# Side-chain swaps in a nanobody against a DUF4402 protein

The site considered here, on a DUF4402 domain-containing protein from Croceibacter, posed a problem of mixed chemistry. Its strands and loops presented acidic, neutral polar and hydrophobic side chains close together. A binder had to cover the oily groups while compensating the polar ones for the water they lost.

Target sequence: MNNLKVLLILFLCSTYTYSIGQTILAQNIEPYNFGMFTLGGQSSGVLNLTENSTLTTSQNITVLNQSTISAAKFLVTTTSVFPINVSISTSDVYLVNQFNETILLQPELPNDESFNISVLNPLTVSLGASLLISNNSPGHYNGDVEVMFIINSE

Starting binder, a 124-residue nanobody: EVQLVESGGGVVQPGGSLRLSCAASGFTISSYSMYWYRQAAGIERELIASITSDGNTFYVDSVKGRFTISRDNSENTMYLQMNSLRAEDTGLYYCAARPSNRSLPSFGKNGKYWGQGTLVTVSS

Co-folded model of the target and the binder:
């Protein structure tokens, strides 16, 4: 019986940009964490982590540690009293184990394409993600996911 | 003016084959990860295959060995070759794209560009 265990610890590097003297600050409050799971004898699987920190999985996947599962969470703030329009950008990331085997992580951005923030209305946003697993060895997989918060002009 | 347009869907008997195309316009796919999703009636859209900008492929077990995803950057088009089709493969097939490089903005629904879908019906 094969027990494939994947423990993911994701560090998110937040960046910000500004224009016309405006700045934003983005803070990663929680990294992605998919916890531990097995593939149940299958060669591949998909795990979908929702923005609400819940996990849906392909059939033979068994989740072993529910309490560590977390969407990536960010607090985005500004000192501006006027609304600033902000969009989010990221990319797919390879998570790596000690043998340089990879699992593809695909962040899931919100349905809204942009957000207005101000000093009285900061943004708290949670991002889900999918893991695409193909014939991976058991082990600890981790990596860095960069999420950019971009100030939209006009 | 970014568009993804699927084509090649149709009605086919079990065991038959279809080849889907996803033609991109308004951007070049060479720096994009590309995806095929399937939506059967009453079920949420599910990822079935993907291909990265450097050519790494992924398939869910239900299609592995029967479906082949490929890309042709010179024609700005992604393909899905579907062989040994089953009734369970019936559904609306969507392509999607997202930049592979995090320096590029991710636009569109859930950070992806989406096509409108092409219908595949496998019936006896």
């Amino acid at each position: 019986m094969n027990n494939l265990k994947v423990l993911l610890i994701l560090f998110l590097c937040s960046t910000y940009t500004y224009s016309i003297g405006q700045t934003i600050l983005a803070q990663n409050i929680e990294p992605y964490n998919f916890g531990m799971f097995t593939l149940g004898g299958q060669s591949s699987g998909v795990l979908n982590l929702t923005e609400n920190s819940t996990l849906t999985t392909s059939q033979n996947i068994t989740v072993l540690n529910q309490s560590t599962i977390s969407a990536a969470k960010f607090l985005v703030t500004t000192t501006s009293v006027f609304p600033i329009n902000v969009s989010i950008s990221t990319s797919d990331v390879y998570l790596v184990n000690q043998f340089n085997e990879t699992i593809l992580l695909q962040p899931e951005l919100p349905n809204d394409e942009s957000f207005n923030i101000s000093v009285l209305n900061p943004l708290t946003v949670s991002l889900g993600a999918s893991l695409l697993i193909s014939n991976n060895s058991p082990g600890h997989y981790n990596g860095d996911v960069e999420v950019m918060f971009i100030i939209n002009s006009e | 003016e970014v568009q993804l347009v699927e084509s090649g869907g149709g009605v086919v008997q079990p065991g038959g084959s279809l080849r889907l195309s996803c033609a991109a316009s308004g951007f070049t796919i060479s720096s994009y990860s590309m995806y095929w999703y399937r939506q059967a009636a009453g079920i949420e859209r599910e990822l079935i295959a993907s291909i990265t900008s450097d050519g790494n492929t992924f398939y869910v077990d239900s299609v592995k060995g029967r479906f082949t995803i490929s890309r042709d950057n010179s024609e700005n088009t992604m393909y899905l070759q579907m062989n040994s089709l089953r009734a369970e493969d019936t559904g609306l097939y969507y392509c999607a794209a997202r930049p592979s490089n995090r320096s590029l903005p991710s636009f569109g629904k859930n950070g992806k560009y989406w096509g409108q879908g092409t219908l595949v019906t496998v019936s006896s």

All structures and binding outcomes were predicted by computer, and none was measured. Residues were numbered sequentially along each chain, without an antibody numbering scheme.

## Design 1: D54E

The swap D54E lengthened an acidic side chain in the binder's CDR2 loop, where Asp54 only grazed target Tyr94. Against the starting design, predicted binding was judged about equivalent. Glu54 found no lasting partner, although binder Asn110 gained a hydrogen bond to target Asn111. The extra reach apparently offered little, and Asp54 was kept.

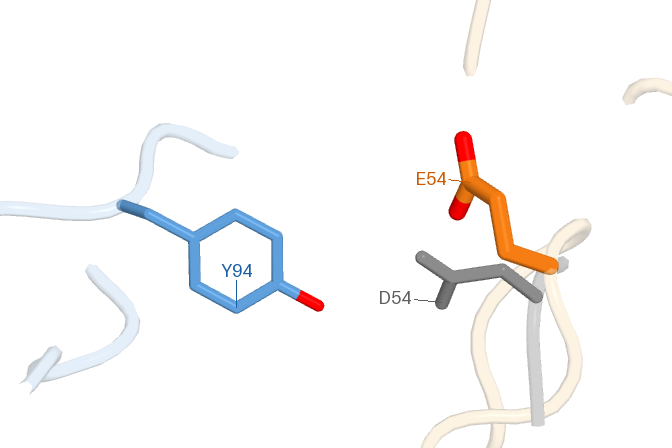
The D54E swap near target Tyr94, with the old side chain in gray, the new one in orange and target residues in blue. Dashes in these pictures mark polar contacts in a single prediction; the text counts only contacts that most of the models share.

## Design 2: N110I

In CDR3, Asn110 rested against target Glu108, and N110I replaced its amide with a branched hydrocarbon. All told, the variant was predicted to bind more weakly and was set aside. It gave no reliable pose to inspect, but a nonpolar group may have been a poor neighbor for the charged glutamate.

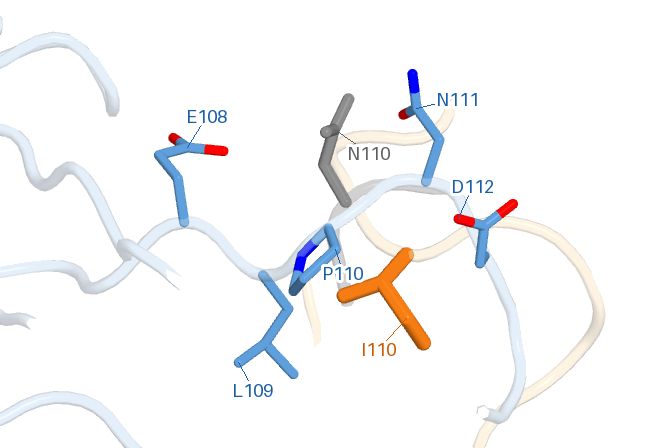
The N110I swap beside the target segment from Glu108 to Asp112.

## Design 3: F58L

The swap F58L removed an aromatic ring from CDR2, where Phe58 lay against target Val46, Leu132 and Ile133. Modelled binding was greatly diminished, and no dependable pose emerged. Leucine, though still hydrophobic, probably lacked the breadth to cover this patch. Phe58 stayed.

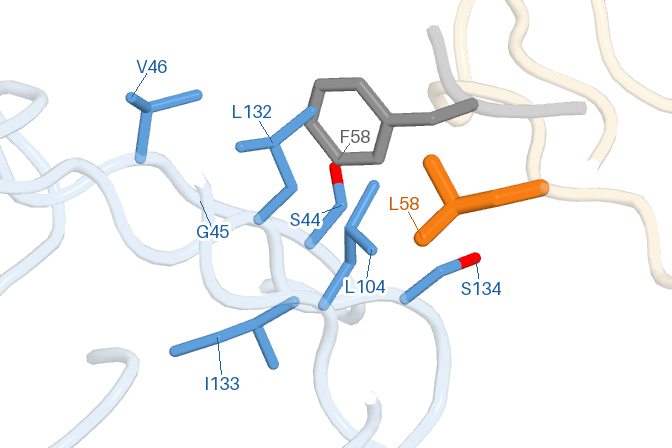
The F58L swap among target residues including Val46, Leu104, Leu132 and Ile133.

## Design 4: N56K

Asn56 of CDR2 formed a hydrogen bond with target Tyr94, and N56K put a longer, positively charged side chain in its place. The computed outcome was a gain over the starting design, making this the best design so far.

Lys56 lay along Tyr94 and hydrogen-bonded to both the backbone and the side chain of target Thr102. Lysine probably suited the spot because its hydrocarbon stem could cover the ring while its amine reached polar atoms beyond.

The pose also shifted. Binder Asp54 gained a hydrogen bond to Tyr94, the backbone of binder Tyr59 bonded to target Ser44, and binder Asp61 met target Gln42. Binder Asn110 lost its contact with target Glu108.

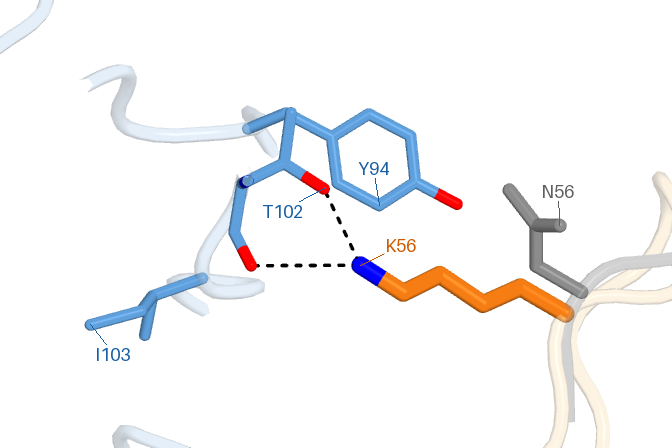
The N56K swap with target Tyr94, Thr102 and Ile103.

## Design 5: K56G

The swap K56G deleted the side chain that spanned target Tyr94 and Thr102. Introduced into the N56K binder, it was a predicted setback. Gly56 made no persistent contact with the target, supporting the inference that reach mattered here. Lys56 was retained.

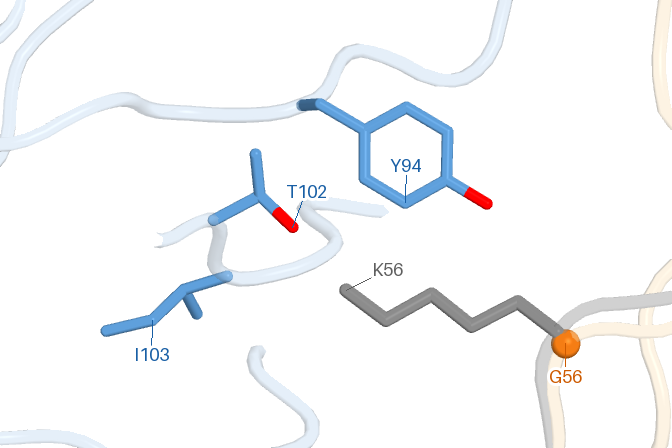
The K56G swap with target Tyr94, Thr102 and Ile103.

## Design 6: S100D

Ser100 of CDR3 shared a backbone-to-backbone hydrogen bond with target Asp92. The swap S100D weakened predicted affinity relative to the best design so far and was dropped. Asp100 lost that bond and only brushed target Ser91 and Asp92. Repulsion between the neighboring carboxylates was a likely cause.

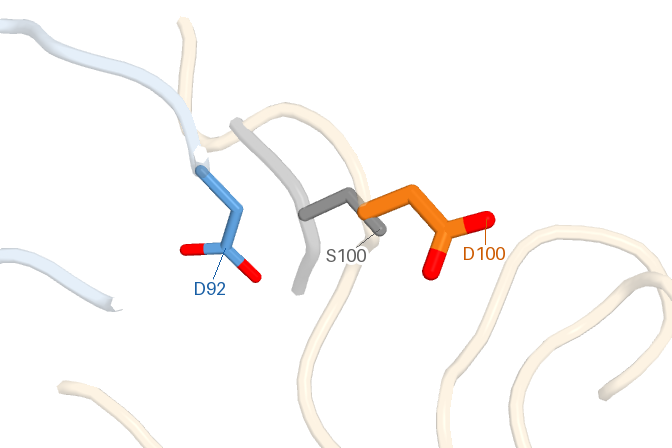
The S100D swap beside target Asp92.

## Design 7: R102Y

The swap R102Y placed an aromatic ring in CDR3. Arg102 had hydrogen-bonded through its backbone to target Ser89 and Thr90, while its side chain bonded to the backbone of target Pro107 and formed a salt bridge with target Glu108. Compared with the best design so far, modelled binding was judged worse.

Tyr102 kept the bonds to Ser89 and Thr90 and settled against target Thr90, Ser91, Pro107 and Leu109. That packing apparently did not repay the loss of arginine's polar contacts, so Arg102 remained.

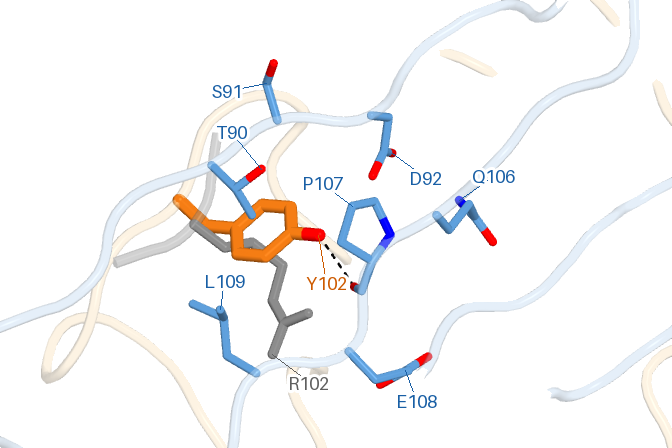
The R102Y swap with target Thr90 to Asp92 and Gln106 to Leu109.

## Design 8: F58L

The swap F58L was made again, now alongside Lys56, with Phe58 still covering target Val46, Leu132 and Ile133. This variant was expected to bind far more weakly than the best design so far and was discarded. No trustworthy pose was found, suggesting that the contacts of Lys56 could not make up for the missing ring.

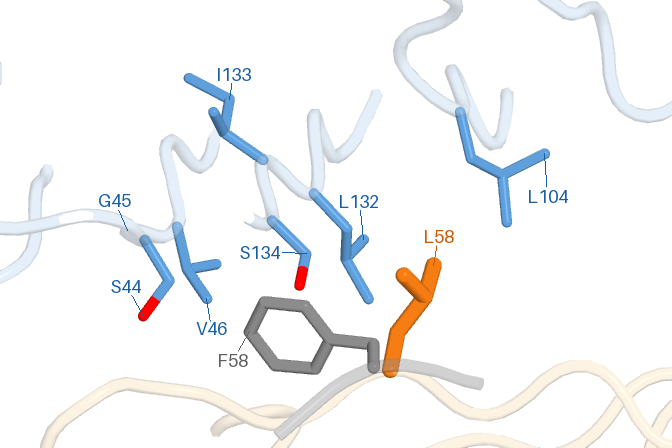
The F58L swap near target Ser44 to Val46, Leu104 and Leu132 to Ser134.

## Design 9: F58I

The swap F58I offered a β-branched side chain to the same target patch of Val46, Leu132 and Ile133. Predicted binding was sharply diminished, and the binder could not be placed with confidence. The similar results for leucine and isoleucine implied that the size or flat shape of Phe58 mattered beyond its hydrophobicity. Phenylalanine was kept.

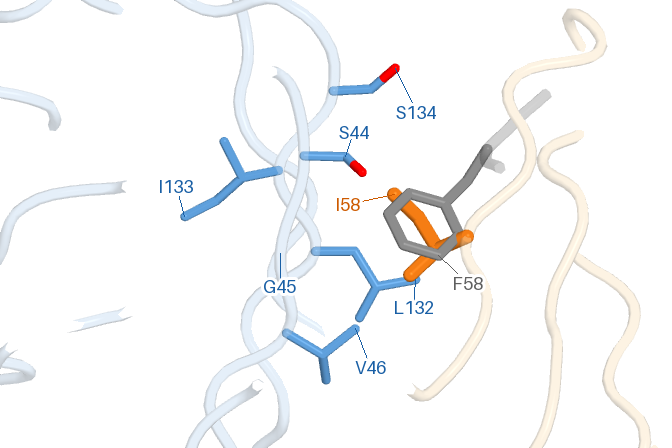
The F58I swap facing target residues including Val46, Leu132 and Ile133.

## Design 10: R102G

The swap R102G removed the CDR3 side chain that reached target Pro107 and Glu108. Against the best design so far, the computed outcome was a large loss, and the swap was rejected. No reliable pose resulted. Like tyrosine, glycine could form no salt bridge, but it also offered no replacement packing and may have loosened the loop.

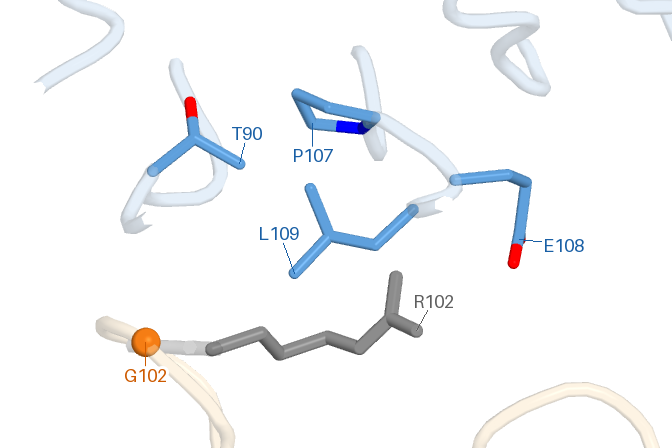
The R102G variant laid onto the earlier design's pose, with target Thr90, Pro107, Glu108 and Leu109.

## Design 11: Y35H

Tyr35 of CDR1 hydrogen-bonded to target Gln106, and Y35H substituted a smaller polar ring. In this binder the swap was a setback for predicted binding and was not carried forward.

His35 kept the bond, but the pose moved. Binder Ser33 and Asn110 gained hydrogen bonds to target Asp92 and the Leu109 backbone, respectively. Binder Phe58 traded target Val46 for target Leu104, while binder Asp61 lost contacts with target Gln42 and the Ser43 backbone. Tyrosine's bulk may therefore have helped to set the binder's orientation.

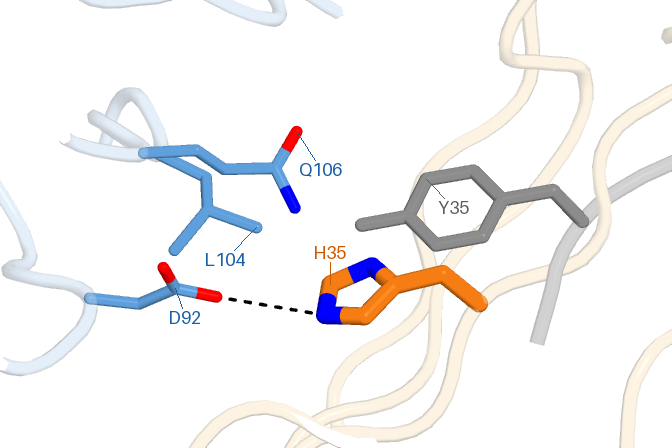
The Y35H swap with target Asp92, Leu104 and Gln106.

## Design 12: D54L

The swap D54L replaced the CDR2 carboxylate, by now hydrogen-bonded to target Tyr94, with a hydrocarbon of similar shape. It greatly weakened expected affinity and left the pose uncertain. Leucine could not accept a hydrogen bond, which plausibly contributed. The glutamate tolerated earlier, in a different pose, had at least preserved the charge. Asp54 stayed.

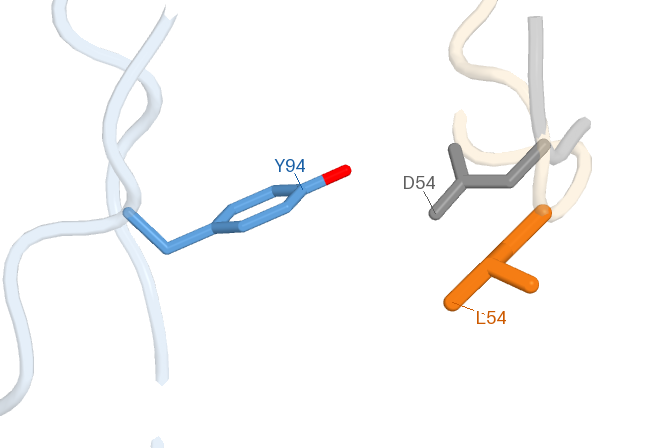
The D54L swap beside target Tyr94.

## Design 13: S33T

In CDR1, Ser33 lightly touched target Asp92 and Gln106, and S33T added a methyl group to it. Predicted binding was judged better than that of the best design so far, and Thr33 was carried forward with Lys56.

Thr33 itself only skimmed Gln106, so its own contacts did not explain the gain. Elsewhere, binder Thr52 gained a hydrogen bond to target Tyr94, and binder Phe58 met target Ser134. The effect may have been indirect.

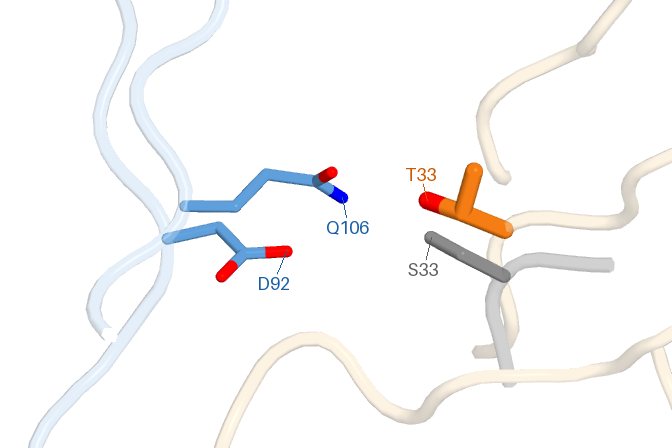
The S33T swap with target Asp92 and Gln106.

## Design 14: S100Q

The swap S100Q introduced a longer, neutral side chain where the backbone of binder Ser100 paired with that of target Asp92. Overall, the variant was predicted to bind about as well as the best design so far, and serine was kept.

Gln100 preserved the backbone bond, suggesting that aspartate's difficulty here had been its charge. Binder Asp54 gained packing against target Tyr94 and binder Lys56 regained its bond to the target Thr102 backbone, while binder Leu47 lost contact with target Leu132.

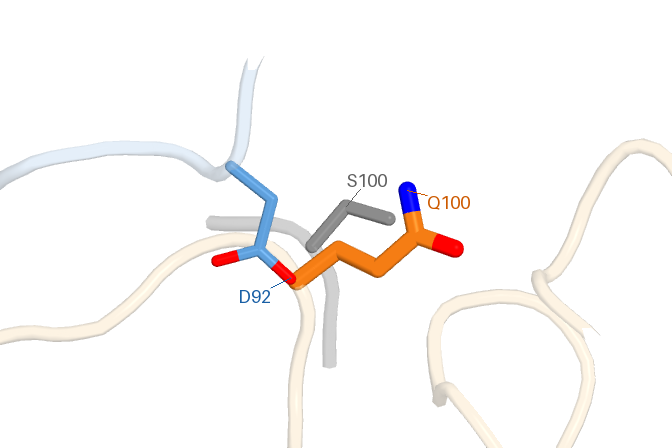
The S100Q swap beside target Asp92.

## Design 15: S106L

Ser106 of CDR3 made only glancing contact with target Leu109, and S106L gave it a larger, nonpolar side chain. Modelled binding was greatly enhanced over the best design so far, and the swap was kept.

Leu106 nestled against Leu109, probably shielding hydrophobic surface that serine had left exposed. Binder Phe58 lost its contact with target Ser134, while binder Asp54 and Lys56 gained the same contacts as in Design 14. Since those gains had accompanied a neutral outcome there, the leucine pair was the likelier cause.

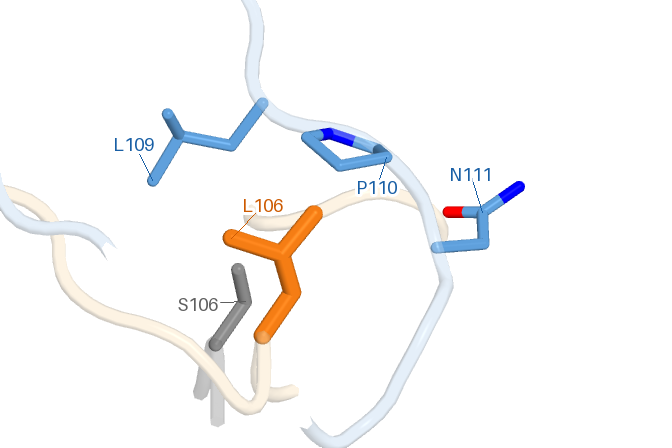
The S106L swap with target Leu109, Pro110 and Asn111.

## The resulting interface

The best design overall combined S33T, N56K and S106L. It had a confidently modelled interface and was predicted to bind far better than the start.

Final sequence: EVQLVESGGGVVQPGGSLRLSCAASGFTISSYTMYWYRQAAGIERELIASITSDGKTFYVDSVKGRFTISRDNSENTMYLQMNSLRAEDTGLYYCAARPSNRSLPLFGKNGKYWGQGTLVTVSS

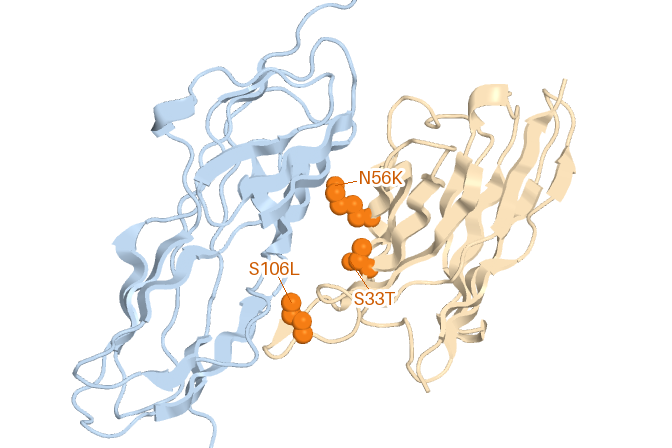
The whole final complex, with the target in pale blue, the binder in pale orange and the side chains from S33T, N56K and S106L as orange spheres.

In CDR2, the predictions favored phenylalanine at binder position 58 over target Val46, Leu132 and Ile133. Around target Tyr94, they favored a carboxylate at position 54 and a lysine at 56 that could also reach target Thr102. In CDR1, threonine was preferred at 33 and tyrosine at 35.

In CDR3, they favored arginine at 102 opposite target Glu108, leucine at 106 against target Leu109, and a neutral residue at 100. Other contacts went untested by swaps: binder Arg98 formed salt bridges with target Asp92 and Glu108, binder Leu104 sat against target Ile88, Leu109, Pro110 and Phe115, and framework Asp61 bonded to target Ser43 and Ser44.

The predictions disfavored leucine or isoleucine at binder position 58, glycine at 56, glycine or tyrosine at 102, histidine at 35 and an acid at 100. Added hydrocarbon was favored opposite target Leu109, but disfavored in place of the polar side chains at binder positions 54 and 110.